# Nanobody mutants against an ABM domain-containing protein

The target is an ABM domain-containing protein from Streptomycetaceae.

Target sequence: MFARLSTYQGSPVPSEGDLGAHSEEIVRQVQDAPGFRGVYYLVDRATGEAKSLTLWEDEQSMRDSEELAHRIREETARREGQQVVTVEHFEVGFSHLGP

Starting nanobody, numbered sequentially along the chain: EVQLVESGGGVVQPGGSLRLSCAASGFTDTSGAMYWYRQAAGIERELIASISSGGSAWYVDSVKGRFTISRDNSENTMYLQMNSLRAEDTGLYYCAKYDPIRGPSPYRLYGEELVWGQGTLVTVSS

Co-folded model of the target and the binder:
């Protein structure tokens, strides 16, 4: 399993707990991409920093999604008053989610 | 080392045209996607057009039908043909492209950062 981690910086934006609607829009945009396995949107409400972590079945599916991911990143950054700083890619060495 | 240089901005009347250029140099991957952004005073920067490595273009609705993005891979240059310009098109126009992050990274397979040009000013006024 492979991961793309996108880092955002900028002015703090309070997410008023309607991240659910925002998350549904992101999922709708990416859910049909081949090999997509999941997404986490990570926030530090004190600093306003955010990270997006998307999970992919294999390296090829992660690479094939790069242009789609860029458009989603730009829309996310614009909505939150931030900008993309870095995009980083990893192999997932271990994952475990509790029940 | 990596550099994006915009040119072609200027003052134009409403309904006029301008052609912006973005010359890229020093990039390790010359086949990657390229982007045009604009920033008007008091407004956050907006992605307005992109062009993929395969030549596919995307436009934000406010410029669709008026602006045309293109690229010349032999010159490593991207263009934005802007027609039917309006006062709301006034702003600083930037090009952008991802560049590989250099240096050691024990966990990362690969990474990239978005590189920006300095911008070229477009003023649409009567």
């Amino acid at each position: 399993m492979f991961a793309r981690l996108s880092t955002y910086q900028g002015s703090p934006v309070p997410s008023e707990g309607d991240l659910g609607a925002h998350s549904e829009e992101i999922v709708r945009q990416v859910q049909d991409a081949p090999g997509f396995r999941g997404v986490y949107y990570l926030v530090d409400r004190a600093t306003g920093e955010a990270k997006s972590l998307t999970l992919w079945e294999d390296e090829q599916s992660m690479r094939d999604s790069e242009e789609l991911a860029h458009r989603i990143r730009e829309e996310t950054a614009r909505r939150e008053g931030q900008q993309v700083v870095t995009v980083e890619h990893f192999e997932v060495g271990f994952s475990h989610l509790g029940p | 080392e990596v550099q994006l240089v915009e040119s072609g901005g200027g003052v134009v009347q409403p309904g006029g045209s301008l052609r912006l250029s973005c010359a890229a140099s020093g990039f390790t991957d010359t086949s990657g996607a390229m982007y045009w952004y604009r920033q008007a005073a008091g407004i956050e920067r907006e992605l307005i057009a992109s062009i993929s490595s395969g030549g596919s273009a995307w436009y934000v609705d406010s410029v669709k039908g008026r602006f045309t993005i293109s690229r010349d891979n032999s010159e490593n240059t991207m263009y934005l043909q802007m027609n039917s310009l309006r006062a709301e098109d006034t702003g600083l126009y930037y090009c952008a492209k991802y560049d590989p992050i250099r240096g050691p990274s024990p966990y990362r397979l690969y990474g990239e950062e978005l590189v920006w040009g300095q911008g070229t000013l477009v003023t649409v006024s009567s």

All structures here are models, and the effects on binding are predictions that no experiment has tested.

## 1. Isoleucine in place of Ser50

How does isoleucine in place of Ser50, in the binder's CDR2, compare with the starting design, which serves as the first reference?

The swap is computed to be unfavorable. Serine has no consistent contact with the target, and the mutant cannot be placed on the target reliably. A larger, branched side chain may fit poorly here, but the contacts do not establish a cause.

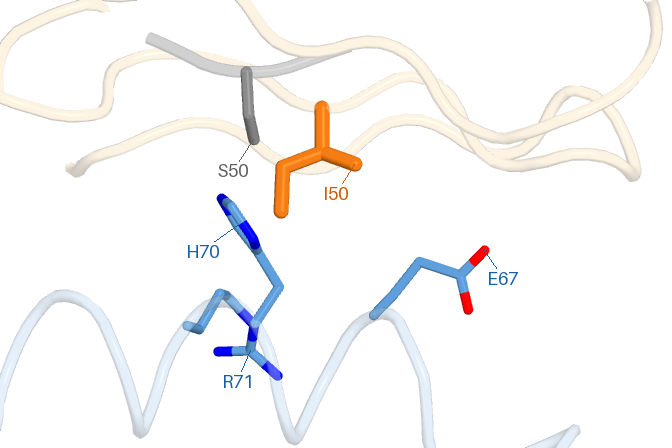
Isoleucine (orange) in place of binder Ser50 (gray), with target Glu67, His70 and Arg71 in blue. Throughout, dashed lines are the polar contacts of just the one model drawn; a bond that most other predictions lack is treated as absent in the text.

## 2. Glutamate in place of Tyr110

What does glutamate in place of Tyr110 do in the binder's CDR3?

This mutant is computed to be unfavorable. Tyrosine rests against target Met62, Arg63 and His89, hydrogen-bonds to Glu66, and pairs its backbone with that of His89. With glutamate, no dependable binding arrangement emerges, plausibly because a small acid cannot supply the ring's broad packing surface.

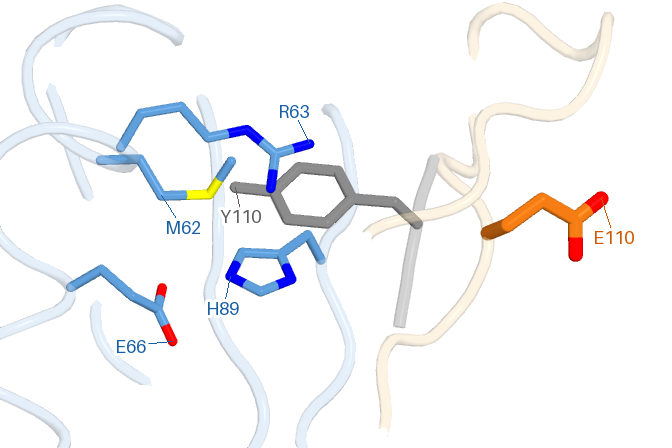
Glutamate in place of binder Tyr110, with target Met62, Arg63, Glu66 and His89.

## 3. Threonine in place of Ser50

How does the binder fare with threonine in place of Ser50 in CDR2?

The change is computed to be unfavorable. Threonine keeps the hydroxyl and serine has no lasting target contact to lose, yet the mutant's position on the target is uncertain. Threonine and isoleucine both branch close to the backbone, a shape this position may not accommodate.

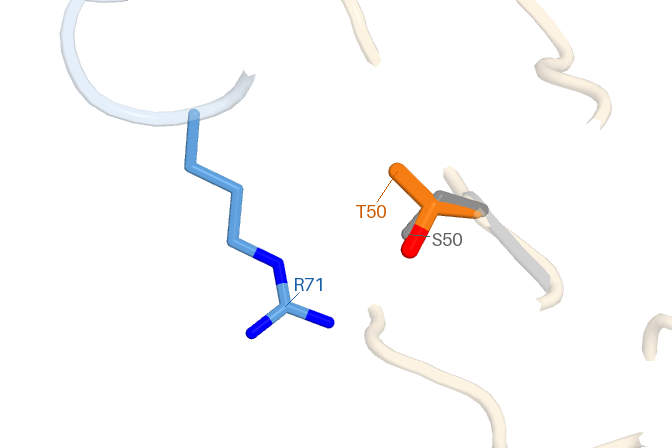
Threonine in place of binder Ser50, overlaid on the reference's pose, with target Arg71.

## 4. Threonine in place of Leu109

What follows from threonine in place of Leu109 in the binder's CDR3?

The result is computed to be unfavorable. Leucine nestles among target Phe2, His89, Phe90 and Glu91, while its backbone hydrogen-bonds to the His89 backbone. The mutant yields no trustworthy model of the complex. Shorter and more polar, threonine probably fills this site less well.

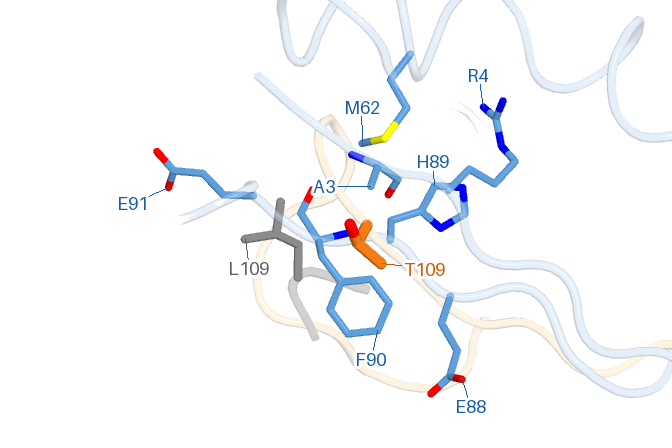
Threonine in place of binder Leu109, overlaid on the reference's pose, with target residues including Glu88, His89, Phe90 and Glu91.

## 5. Isoleucine in place of Glu112

What is the effect of isoleucine in place of Glu112 in the binder's CDR3?

It is computed to be strongly favorable, and this mutant becomes the reference. Glutamate forms a backbone hydrogen bond with target Val87 but holds its negative charge near target Glu66. Isoleucine keeps that bond, removes the likely repulsion, and lies against target Val87 and His89.

Elsewhere, binder Ser50 and Ser52 now meet target Glu67, with Ser50 forming a hydrogen bond. Binder Tyr98 and Ile101 lose touch with target Val87 and Thr86, respectively.

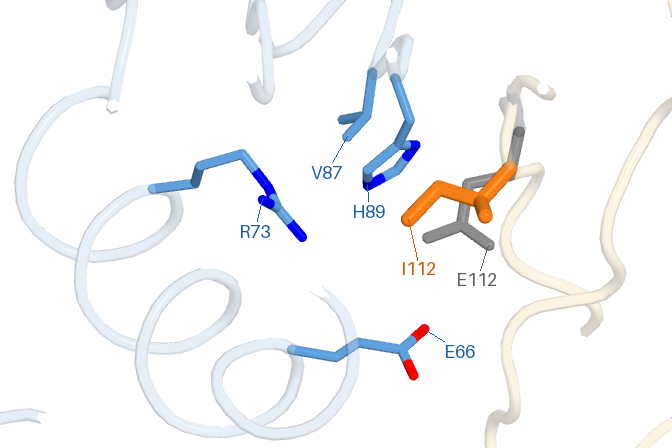
Isoleucine in place of binder Glu112, with target Glu66, Arg73, Val87 and His89.

## 6. Glutamine in place of Pro100

How does glutamine in place of Pro100, earlier in the binder's CDR3, affect the prediction?

The swap is computed to be favorable and is carried into the reference. Proline has no persistent target contact, and glutamine only grazes target Arg63. So light a touch does not explain the gain, although releasing proline's backbone constraint might help the loop settle.

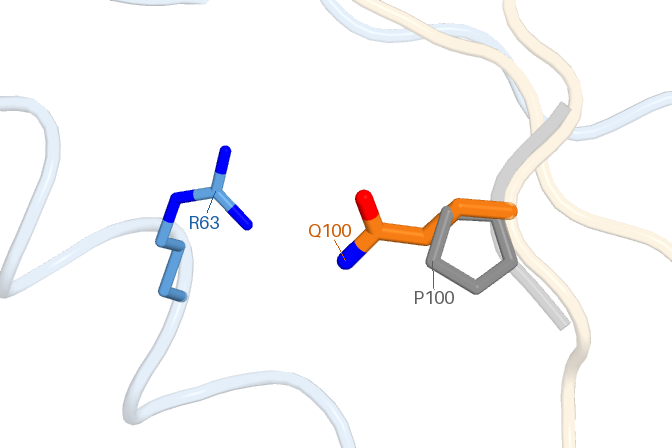
Glutamine in place of binder Pro100, with target Arg63.

## 7. Glutamate in place of Tyr110

On this updated reference, what comes of glutamate in place of Tyr110 in CDR3?

The mutant is computed to be strongly unfavorable. Glutamate forms a salt bridge with target Arg63 and retains packing and backbone pairing with target His89. However, the ring's packing against target Met62 and Arg63 disappears, and binder Tyr98 loses contact with target Glu66. A new charge pair apparently cannot make up for the aromatic surface.

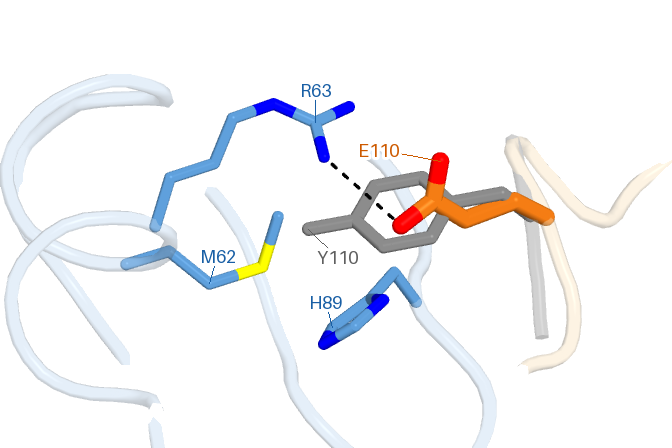
Glutamate in place of binder Tyr110, with target Met62, Arg63 and His89.

## 8. Arginine in place of Tyr110

What about the opposite charge on the binder, arginine in place of Tyr110?

Arginine is computed to be unfavorable. Of tyrosine's contacts with target Met62, Arg63 and His89, only the backbone pairing with His89 survives. Binder Arg108 also stops packing against target Glu88. Since both charges fall short, the position seems to depend on the ring's shape.

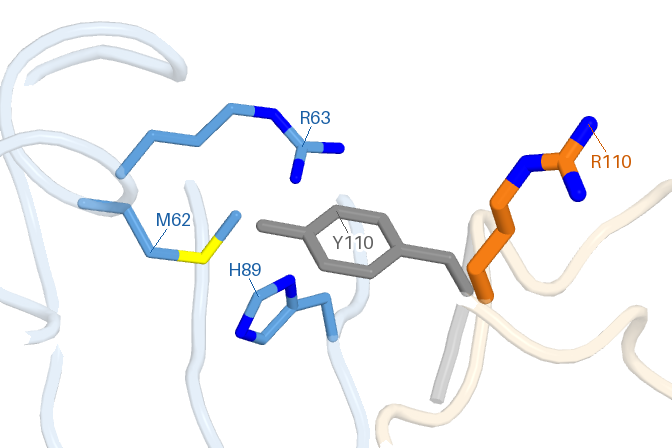
Arginine in place of binder Tyr110, with target Met62, Arg63 and His89.

## 9. Lysine in place of Tyr98

How does the binder respond to lysine in place of Tyr98, near the start of CDR3?

This swap is computed to be highly unfavorable. Tyrosine leans on Glu66 and His70 of the target helix and hydrogen-bonds to target His70 and Arg73. The mutant has no reliable placement. Lysine lacks the flat ring, and its positive charge may be unwelcome beside Arg73.

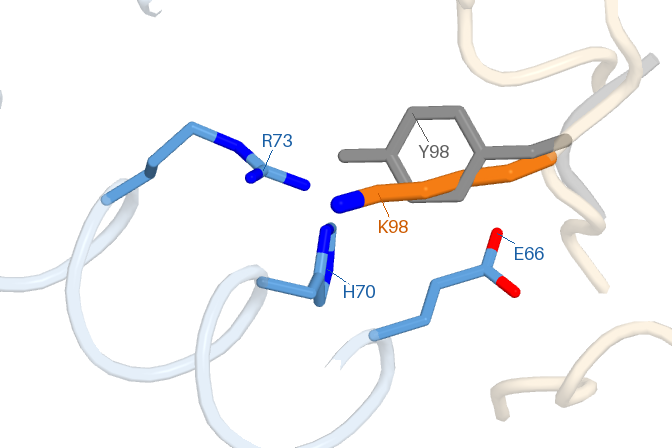
Lysine in place of binder Tyr98, overlaid on the reference's pose, with target Glu66, His70 and Arg73.

## 10. Asparagine in place of Ile112

What happens with asparagine in place of Ile112 in the binder's CDR3?

The effect is computed to be about neutral, so isoleucine stays. Asparagine preserves the backbone bond to target Val87 and the packing against target Val87 and His89. That a polar, uncharged residue serves about equally suggests the earlier gain here owes more to removing a charge than to adding hydrophobicity.

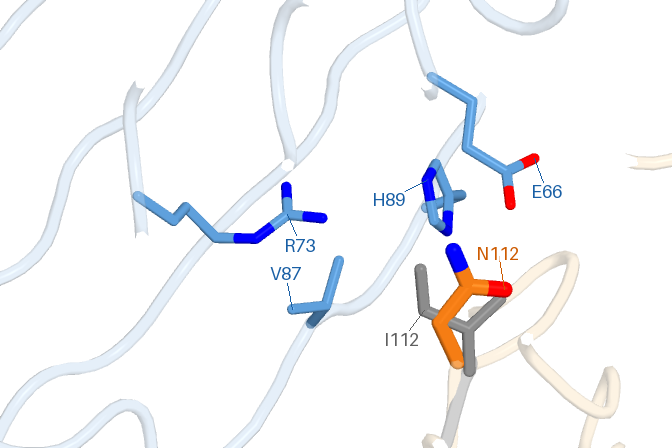
Asparagine in place of binder Ile112, with target Glu66, Arg73, Val87 and His89.

## 11. Serine in place of Arg108

Where does serine in place of Arg108, in the binder's CDR3, leave the design?

The mutant is computed to be favorable and takes over as the reference. Serine gives up arginine's salt bridge with target Glu88 but still touches target Glu88 and Phe90. Meanwhile, binder Pro104 settles against target Thr86 and Glu88, and binder Ser105 gains a backbone hydrogen bond to Glu88. The smaller residue may let the loop lie closer to the target strand, outweighing the lost bridge.

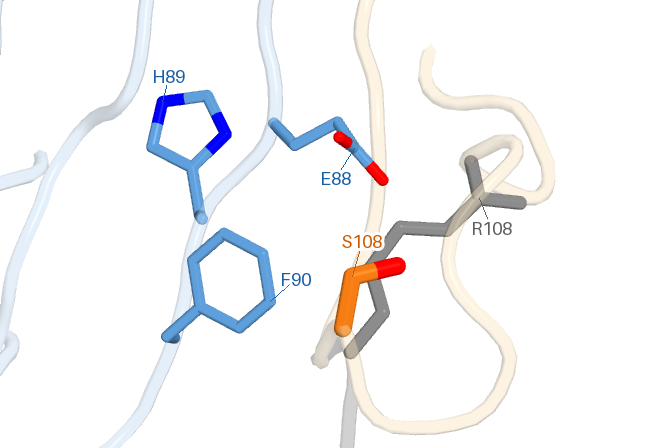
Serine in place of binder Arg108, with target Glu88, His89 and Phe90.

## 12. Tryptophan in place of Tyr107

What does a larger ring, tryptophan in place of Tyr107, do in the binder's CDR3?

It is computed to make little difference, and the reference keeps tyrosine. Either ring rests against target Phe90, and the extra surface of tryptophan finds no additional partner.

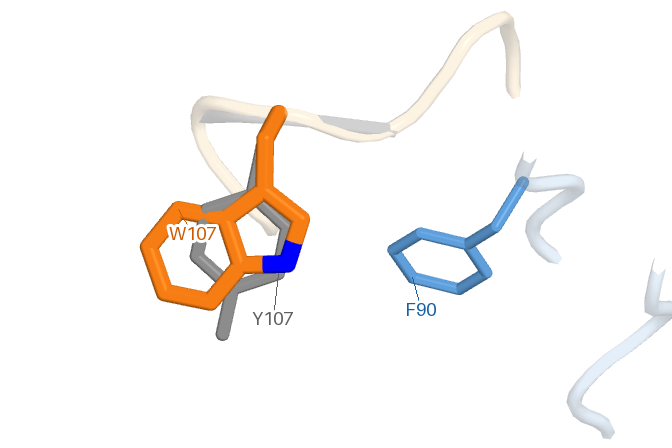
Tryptophan in place of binder Tyr107, with target Phe90.

## 13. Alanine in place of Ser108

How does alanine in place of Ser108, in the binder's CDR3, compare with the reference?

The two are computed to be roughly equivalent, and serine remains. Both contact target Glu88 and Phe90. The hydroxyl therefore looks dispensable, supporting the idea that small size is what matters here.

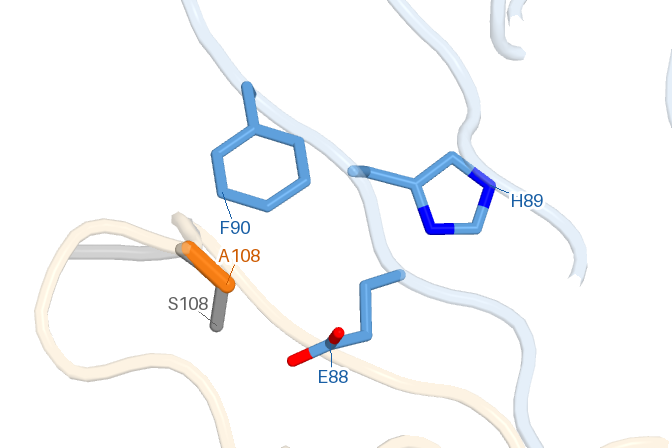
Alanine in place of binder Ser108, with target Glu88, His89 and Phe90.

## 14. Glutamate in place of Ile112

With the binder's CDR3 now altered elsewhere, what is the effect of glutamate in place of Ile112?

Restoring the starting residue is computed to be strongly unfavorable. Glutamate keeps the backbone bond to target Val87 and the packing against Val87 and His89, but again sits near target Glu66. Binder Tyr98, Pro104 and Ser108 lose contact with target Glu66, Thr86 and Glu88, respectively. Because isoleucine and asparagine both suit this position, charge repulsion is the likeliest cause.

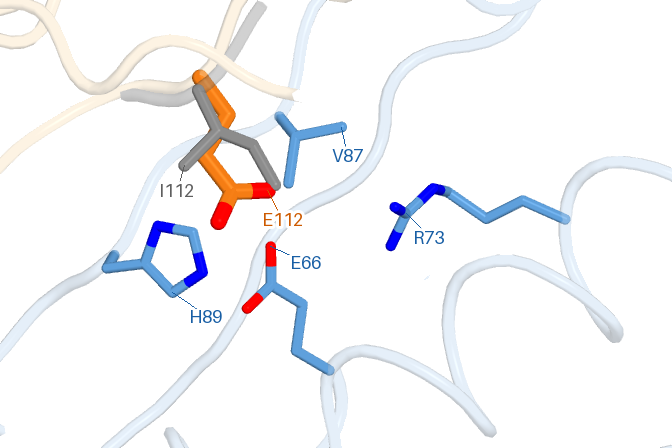
Glutamate in place of binder Ile112, with target Glu66, Arg73, Val87 and His89.

## 15. Threonine in place of Ile51

What results from threonine in place of Ile51 in the binder's CDR2?

The swap is computed to be essentially neutral and is not kept. Neither residue maintains contact with the target, which may be why the change in size and polarity matters so little.

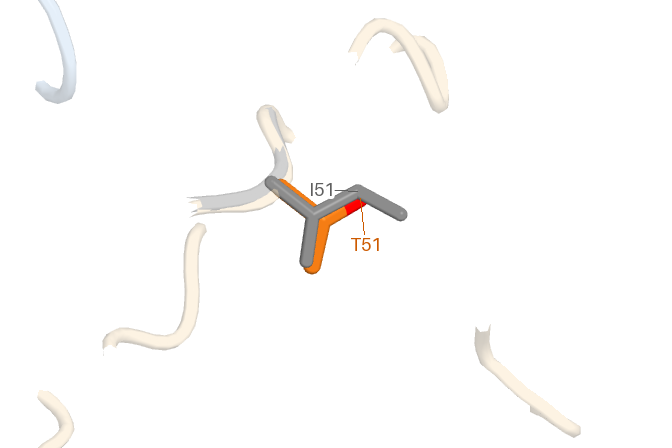
Threonine in place of binder Ile51, with no target residue near enough to be drawn.

## 16. Histidine in place of Leu109

How does histidine in place of Leu109 play out in the binder's CDR3?

The outcome is computed to be very unfavorable. Histidine hydrogen-bonds to target Glu88 and still meets Phe90, but loses leucine's packing against target Phe2, His89 and Glu91, along with the His89 backbone pairing. Binder Pro104 also leaves target Thr86 and Glu88, and binder Ser105 loses its bond to Glu88. Together with the threonine mutant, this suggests that leucine's nonpolar bulk anchors the surrounding loop.

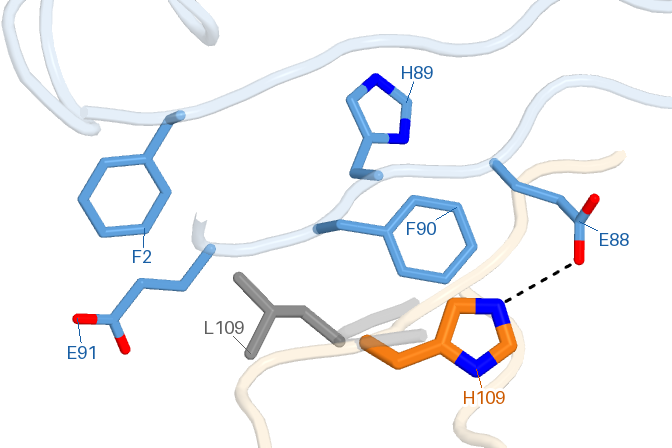
Histidine in place of binder Leu109, with target Phe2, Glu88, His89, Phe90 and Glu91.

## 17. Aspartate in place of Ser105

What does aspartate in place of Ser105, in the binder's CDR3, do to predicted binding?

Binding is computed to be about unchanged, so serine stays. Both residues make a backbone hydrogen bond to target Glu88 and touch target Phe90. The mutant adds a contact between binder Ser52 and target Glu67 and a hydrogen bond from binder Ser108 to target Glu88, but these bring no clear benefit.

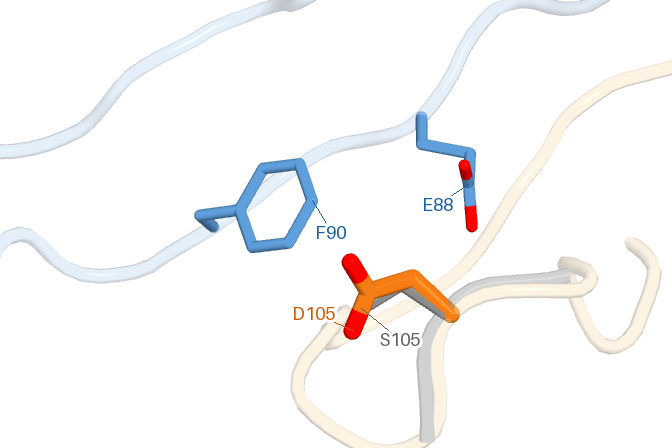
Aspartate in place of binder Ser105, with target Glu88 and Phe90.

## 18. Lysine in place of Tyr35

In the binder's CDR1, how does lysine in place of Tyr35 fare?

Lysine is computed to be strongly unfavorable. Tyrosine lies against Glu67 and His70 on the target helix, whereas the mutant cannot be positioned with confidence. Although lysine could in principle pair with Glu67, the ring's packing appears to matter more.

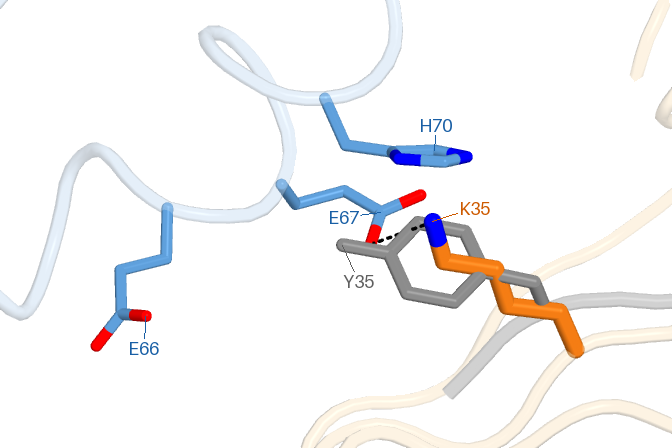
Lysine in place of binder Tyr35, with target Glu66, Glu67 and His70.

## 19. Tryptophan in place of Tyr98

What is the outcome of tryptophan in place of Tyr98 in the binder's CDR3?

This mutant is computed to be unfavorable. Tryptophan keeps the packing against target Glu66 and His70 and hydrogen-bonds to both, but drops tyrosine's bond to target Arg73. Binder Tyr110 also loses a hydrogen bond to target Arg63. An aromatic ring alone seems insufficient, and tyrosine's size and hydroxyl probably match this spot more closely.

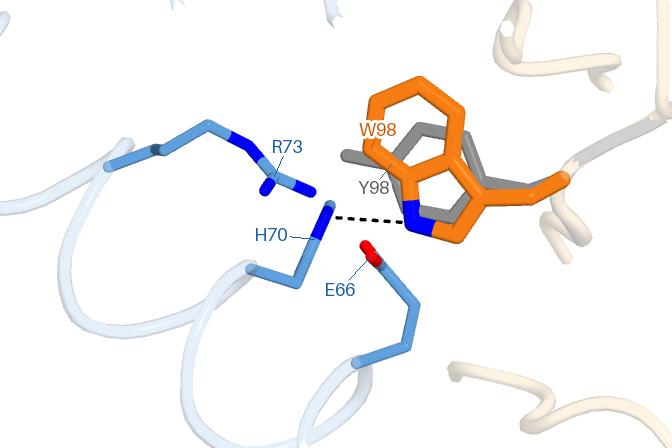
Tryptophan in place of binder Tyr98, with target Glu66, His70 and Arg73.

## The best design and what the target wants

The best design of the series carries glutamine in place of Pro100, serine in place of Arg108 and isoleucine in place of Glu112. Together these swaps are computed to be strongly favorable relative to the start, and the interface is predicted with confidence.

Its sequence: EVQLVESGGGVVQPGGSLRLSCAASGFTDTSGAMYWYRQAAGIERELIASISSGGSAWYVDSVKGRFTISRDNSENTMYLQMNSLRAEDTGLYYCAKYDQIRGPSPYSLYGIELVWGQGTLVTVSS

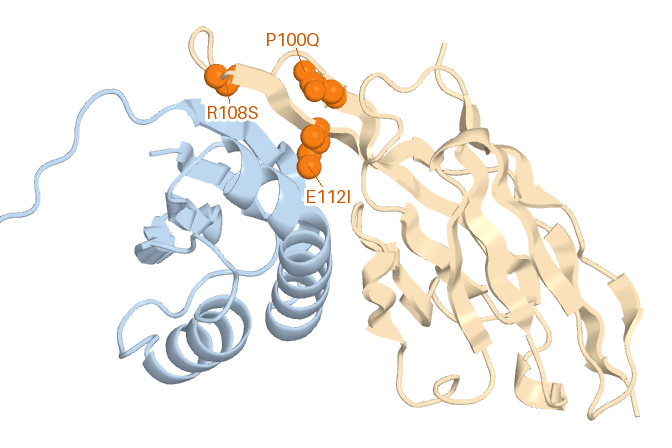
The whole complex, with the target in pale blue, the binder in pale orange and the side chains that differ from the start as orange spheres.

Along the target strand from Thr86 to Glu91, the predictions favor a close-fitting CDR3 whose backbone pairs with target Val87 and His89. On the binder, that means nonpolar leucine at 109, aromatic tyrosine at 110, a small residue such as serine or alanine at 108, and an uncharged one such as isoleucine or asparagine at 112.

Against the target helix, they favor tyrosines at binder positions 35 and 98, both meeting target His70, and serine at 50, which hydrogen-bonds to target Glu67. Binder Tyr37, Leu47 and Trp58 also contact this helix, though no swap tests them. Glutamine is preferred to proline at binder position 100 for unclear reasons, while 51, 105 and 107 each tolerate the one alternative tried.

The predictions argue against a negative charge at binder position 112 near target Glu66, arginine at 108, branched residues at 50, polar residues at 109 and tryptophan at 98. They also disfavor trading the tyrosines at 35, 98 or 110 for charged side chains, even where a salt bridge is within reach.